# Substitutions in an antibody Fv against a bacterial nucleotidyl transferase domain protein

The target, a bacterial polymerase nucleotidyl transferase domain-containing protein: MDKAKIETILKELKERLTEIYGEDLIEIVLYGSYARGEASEDSDIDIFVLLKKVKNPFKERQKFAQIVWELSLKNDIVISALPVEYEQFQNKSLPIFCQAREEGVMI

The starting Fv, with heavy (HC) and light (LC) chains each numbered sequentially: VH: QVQLVQSGAEVKKTGSSVKVSCKASGYTFNDLDIHWVRQAPGQALEWMGHFEIALGSTKYNDKFKGRVTLTVDRSMSTAYMELSSLRSEDTAMYYCKTDDEYGAYWGQGTMVTVSS VL: DIVMTQSPDSLAVSLGERATINCKSSQSLVDSVDKKNQLTWYQQKPGQPPKLLIYWASTRASGVPDRFSGSGSGTDFTLTISSLQAEDVAVYYCQNDYDAPLTFGQGTKVEIK

All structures and binding effects described here were computed, not measured.

1. LC Asp97→Phe/Asp99→Asn scored far below the starting design, which remained the incumbent. These CDR-L3 aspartates had formed salt bridges, Asp97 with target Lys59 and Asp99 with target Lys53. The mutant could not be placed reliably on the target, probably because neither replacement can pair with a lysine's charge, although the two effects were not separated.

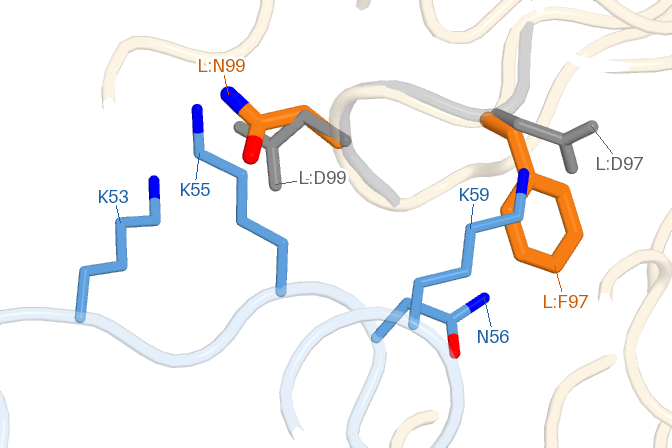
LC Asp97→Phe/Asp99→Asn laid onto the earlier pose by target Lys53, Lys55, Asn56 and Lys59, with old side chains gray, new ones orange and target residues blue. The close-ups each come from a single predicted structure, whose polar contacts are dashed; only those that persist from model to model count as bonds in the text.

2. HC Glu52→Tyr/LC Asp31→Tyr sharply reduced predicted binding. Glu52, in CDR-H2, had rested on target Pro57 and paired with target Arg61, while Asp31, in CDR-L1, had paired with target Lys63. Exchanging both acids for aromatic rings left no dependable model of the complex, and either substitution could have been responsible.

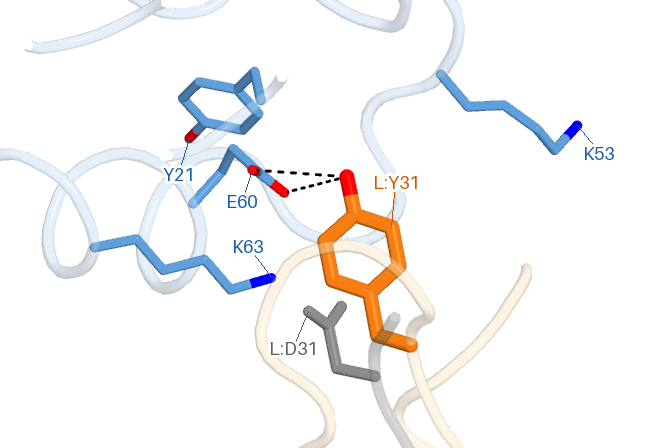
LC Asp31→Tyr with target Tyr21, Lys53, Glu60 and Lys63.

3. With HC Leu32→Gln, predicted affinity was lower. The CDR-H1 leucine had made no consistent contact, whereas glutamine lay against target Phe58. HC Lys59 gained a hydrogen bond to the backbone of target Val54, and HC Glu101 a salt bridge to target Lys59. However, HC Asp31 lost its backbone hydrogen bond to target Arg61, and HC Ala54 left target Leu82. The heavy chain apparently shifted, and the new contacts did not add up to a better fit.

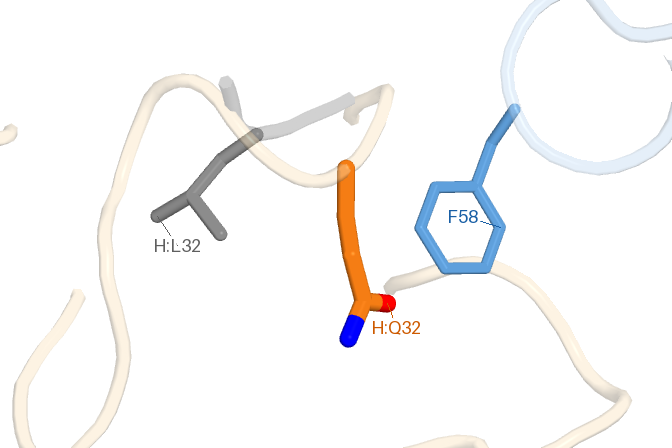
HC Leu32→Gln beside target Phe58.

4. LC Asp34→Glu was expected to hurt binding. This CDR-L1 position lay against target Lys63 with either acid. Since both charge and contact were kept, the loss has no clear explanation; the longer side chain may simply fit less well.

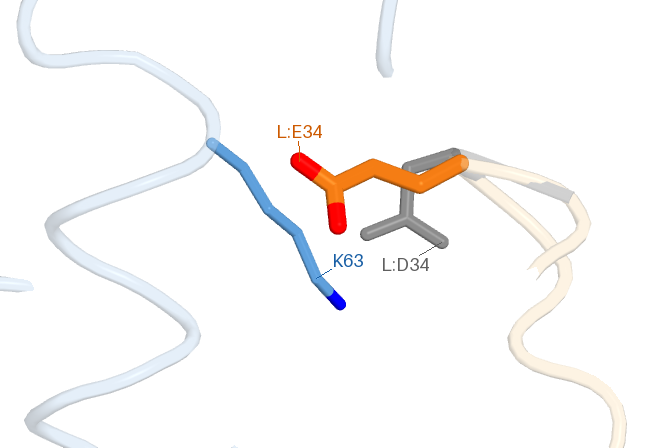
LC Asp34→Glu beside target Lys63.

5. LC Asp31→Asn scored far below the incumbent and gave no trustworthy binding mode. Asparagine has nearly the shape of aspartate but cannot form its salt bridge with target Lys63, so the charge itself appears to matter. Losing that charge could also account for mutant 2, regardless of its HC substitution.

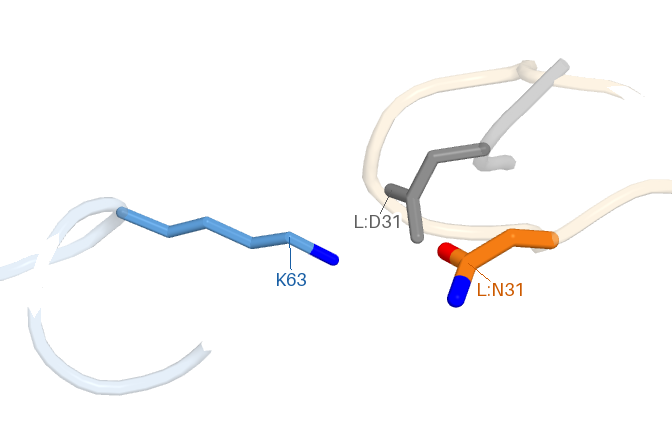
LC Asp31→Asn beside target Lys63.

6. For LC Val33→Ile/Tyr98→Lys, predicted affinity was much lower. Val33, in CDR-L1, had nestled against target Ile20, Tyr21 and Lys63, and Tyr98, in CDR-L3, had lain along target Lys55 and hydrogen-bonded to it. The mutant's placement was uncertain. Isoleucine might crowd a snug site, and the new lysine might repel target Lys55, but neither was tested alone.

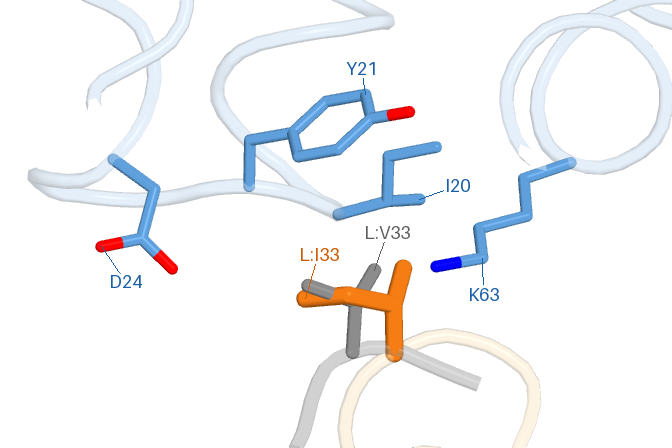
LC Val33→Ile among target Ile20, Tyr21, Asp24 and Lys63.

7. HC Leu55→Ala/Asp100→Val also greatly reduced predicted binding, leaving no convincing complex. Leu55, in CDR-H2, had covered the hydrophobic patch of target Phe48, Val84 and Phe97, while Asp100, in CDR-H3, had only grazed target Phe58. Trimming leucine to a methyl group is the likelier cause, though valine could have disturbed its own loop.

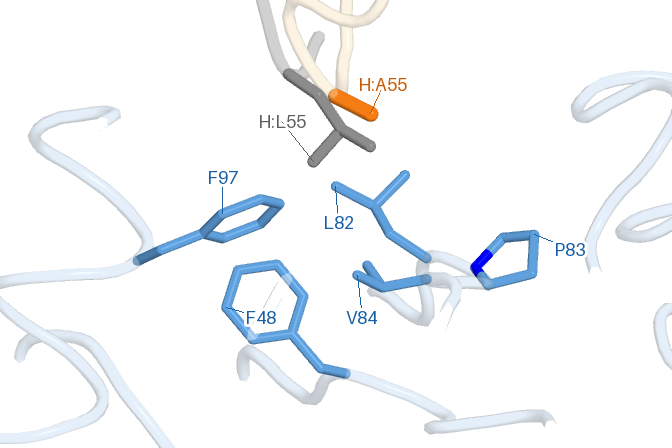
HC Leu55→Ala laid onto the earlier pose by target Phe48, Leu82, Pro83, Val84 and Phe97.

8. HC Asp31→Ser improved predicted binding, and this mutant became the incumbent. The CDR-H1 aspartate had hydrogen-bonded through its backbone to target Arg61, whereas serine made no lasting contact. The contacts do not explain the gain, but they do suggest that this hydrogen bond was dispensable.

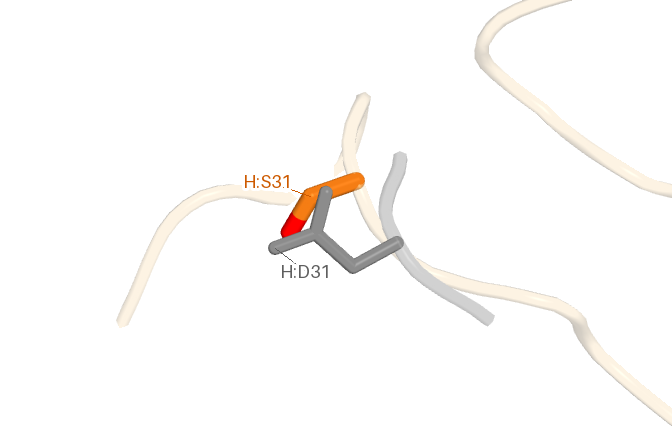
HC Asp31→Ser, with no target residue close enough to be drawn.

9. HC Glu52→Phe/Gly56→Glu scored above the incumbent and replaced it. Phe52 gave up the salt bridge to target Arg61 but spread across target Pro57, Phe58 and Leu82. Glu56 lay against target Leu94, which glycine had hardly reached. Nearby, HC Asp33 met target Phe58, and HC Leu55 and Ser57 met target Pro57. Contacts were lost between HC His50 and target Pro57, HC Ala54 and target Leu82, and HC Leu55 and target Phe48. Fuller coverage of this nonpolar surface by CDR-H2 plausibly outweighed the lost ion pair, although the credit belongs to both substitutions together.

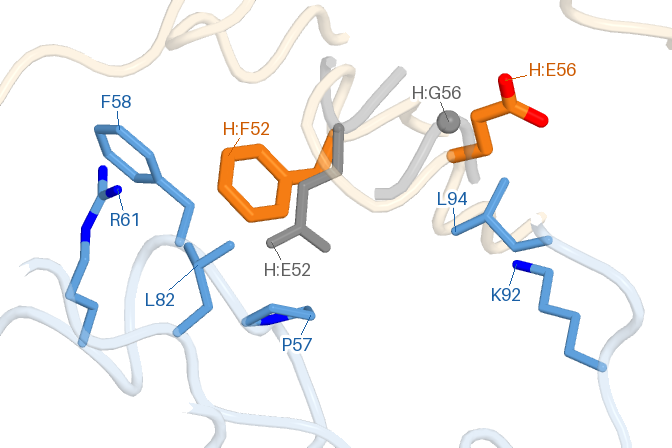
HC Glu52→Phe/Gly56→Glu with target Pro57, Phe58, Arg61, Leu82, Lys92 and Leu94.

10. HC Phe52→Ile/Asp99→Leu was expected to hurt badly. It removed both the ring covering target Pro57, Phe58 and Leu82 and a CDR-H3 acid adjoining target Phe58, and no reliable docking emerged. Branched isoleucine may be a poor stand-in for a flat ring, but the change at HC position 99 confounds that reading.

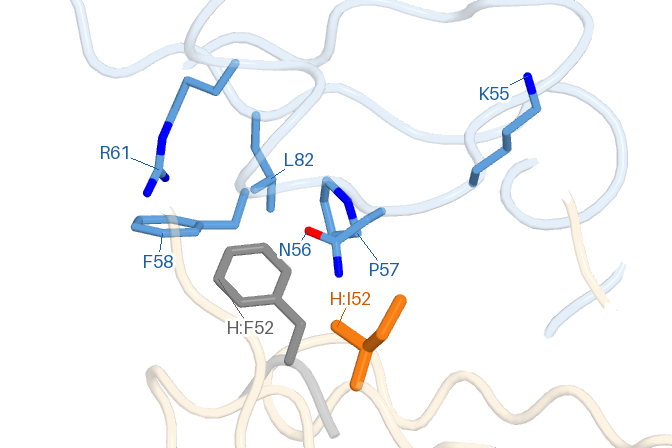
HC Phe52→Ile with target Lys55, Asn56, Pro57, Phe58, Arg61 and Leu82.

11. LC Leu102→Glu gave a higher predicted affinity and was carried forward. The CDR-L3 leucine had not engaged the target consistently, but glutamate formed a salt bridge with target Lys59, and LC Asp97 added a backbone hydrogen bond to the same lysine. Completing an acidic site around that positive charge probably explains the benefit.

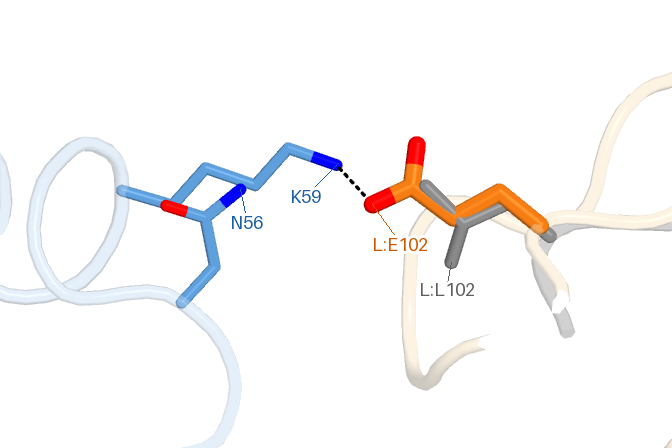
LC Leu102→Glu near target Asn56 and Lys59.

12. Predicted binding was reduced by LC Ala100→Ile. Neither side chain held a contact with the target, yet hydrogen bonds disappeared between LC Asp97 and target Lys59, and between HC Lys59 and the backbone of target Lys55. The added bulk in CDR-L3 presumably acted indirectly, nudging its neighbors out of position.

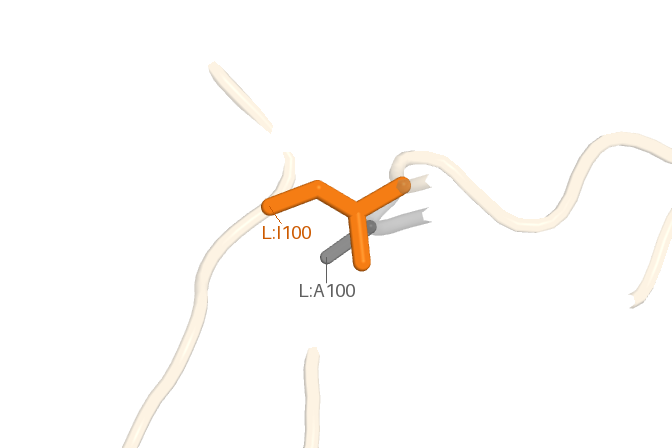
LC Ala100→Ile, with no target residue near enough to be drawn.

13. HC Asn30→Asp/Ile53→Pro scored below the incumbent. These positions, in CDR-H1 and CDR-H2 respectively, had no stable target contact before or after, and the only gain was HC Leu32 meeting target Phe58. That does not explain the decline. Proline could have strained the backbone next to HC Phe52, but this is conjecture.

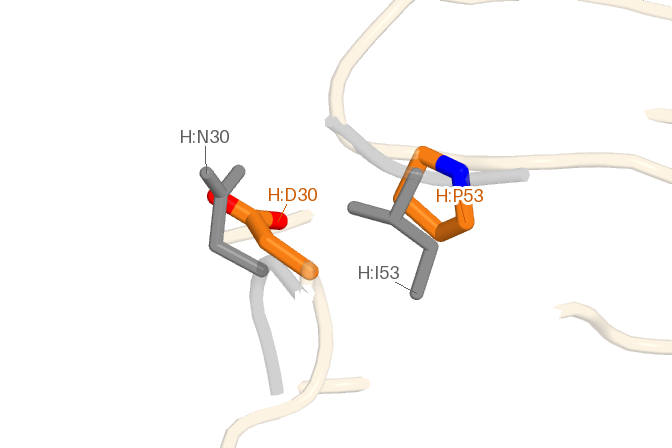
HC Asn30→Asp/Ile53→Pro, with no target residue within drawing range.

14. With HC Ser31→Asp/LC Ala100→Ile, predicted affinity was again lower. The restored aspartate, like serine in the incumbent, merely brushed target Phe58 and Arg61. Isoleucine again made no steady contact, and HC Lys59 lost its hydrogen bond to the backbone of target Lys55. Because Ala100→Ile had scored lower alone, this mutant says little about the reversion.

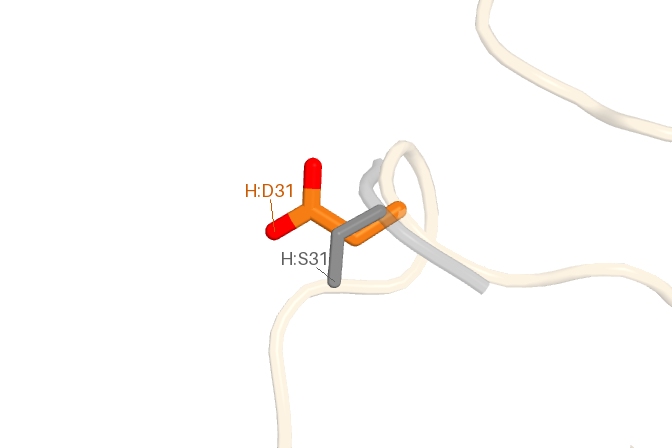
HC Ser31→Asp, with no target residue close enough to appear.

15. HC Asp99→Tyr left predicted binding essentially unchanged, so aspartate stayed. Tyrosine pressed against target Phe58 and Lys59, which the acid only skimmed in the incumbent. The added packing may have been offset by removing a negative charge near the lysine. This tolerance points toward Phe52→Ile as the problem in mutant 10, though tyrosine is an imperfect proxy for leucine.

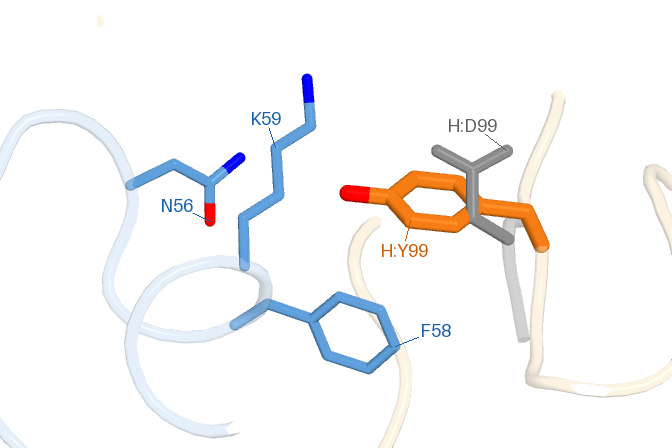
HC Asp99→Tyr with target Asn56, Phe58 and Lys59.

16. HC Glu101→Thr scored about level with the incumbent and was not adopted. The CDR-H3 glutamate had scarcely reached target Gln62, whereas threonine sat against it and formed a hydrogen bond. Such a bond may earn little if it merely replaces one to water.

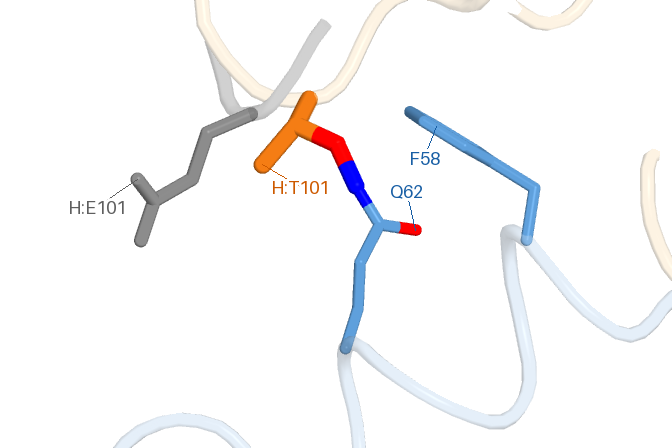
HC Glu101→Thr with target Phe58 and Gln62.

The best design overall was mutant 11, carrying HC Asp31→Ser/Glu52→Phe/Gly56→Glu and LC Leu102→Glu. It scored far above the starting design, and its interface was modelled with confidence.

Its sequence: VH: QVQLVQSGAEVKKTGSSVKVSCKASGYTFNSLDIHWVRQAPGQALEWMGHFFIALESTKYNDKFKGRVTLTVDRSMSTAYMELSSLRSEDTAMYYCKTDDEYGAYWGQGTMVTVSS VL: DIVMTQSPDSLAVSLGERATINCKSSQSLVDSVDKKNQLTWYQQKPGQPPKLLIYWASTRASGVPDRFSGSGSGTDFTLTISSLQAEDVAVYYCQNDYDAPETFGQGTKVEIK

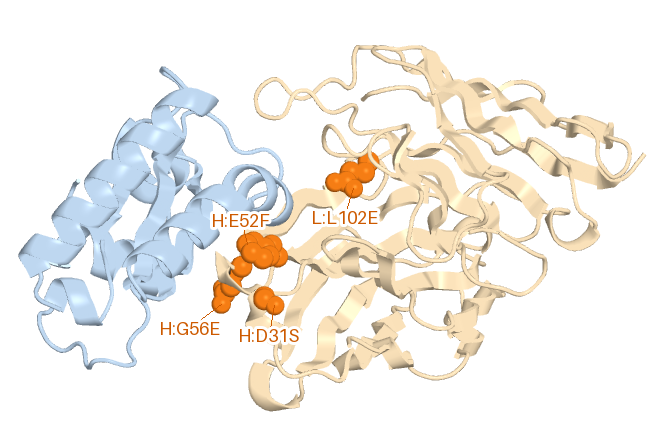
The final complex, with the target pale blue, the binder pale orange and side chains that differ from the start shown as orange spheres.

For this target, the predictions favored a heavy chain that covers nonpolar surface and a light chain that offers acids to lysines. In the heavy chain, that meant an aromatic Phe52 over target Pro57, Phe58 and Leu82, and a substantial aliphatic Leu55 against target Pro57, Leu82, Val84 and Phe97. HC Glu56 lay on target Leu94 and hydrogen-bonded through its backbone to target Lys92. HC Asp33 and HC Lys59 supplied hydrogen bonds to target Asn56 and the backbone of target Lys55, respectively, and serine was preferred at HC position 31.

In the light chain, the predictions favored Asp31 paired with target Lys63, short Asp34 beside it, and compact Val33 against target Ile20 and Tyr21. LC Asp97 and Glu102 shared target Lys59, while LC Asp99 lay along target Lys55.

The clearest changes to avoid were neutralizing LC Asp31, lengthening LC Asp34, enlarging LC Ala100 and putting glutamine at HC position 32. Paired substitutions also argued, less conclusively, against removing the acids at LC 97 and 99, changing LC Val33 and Tyr98, shrinking HC Leu55 or losing the HC Phe52 ring. Extra contacts from HC positions 99 and 101 brought no predicted benefit.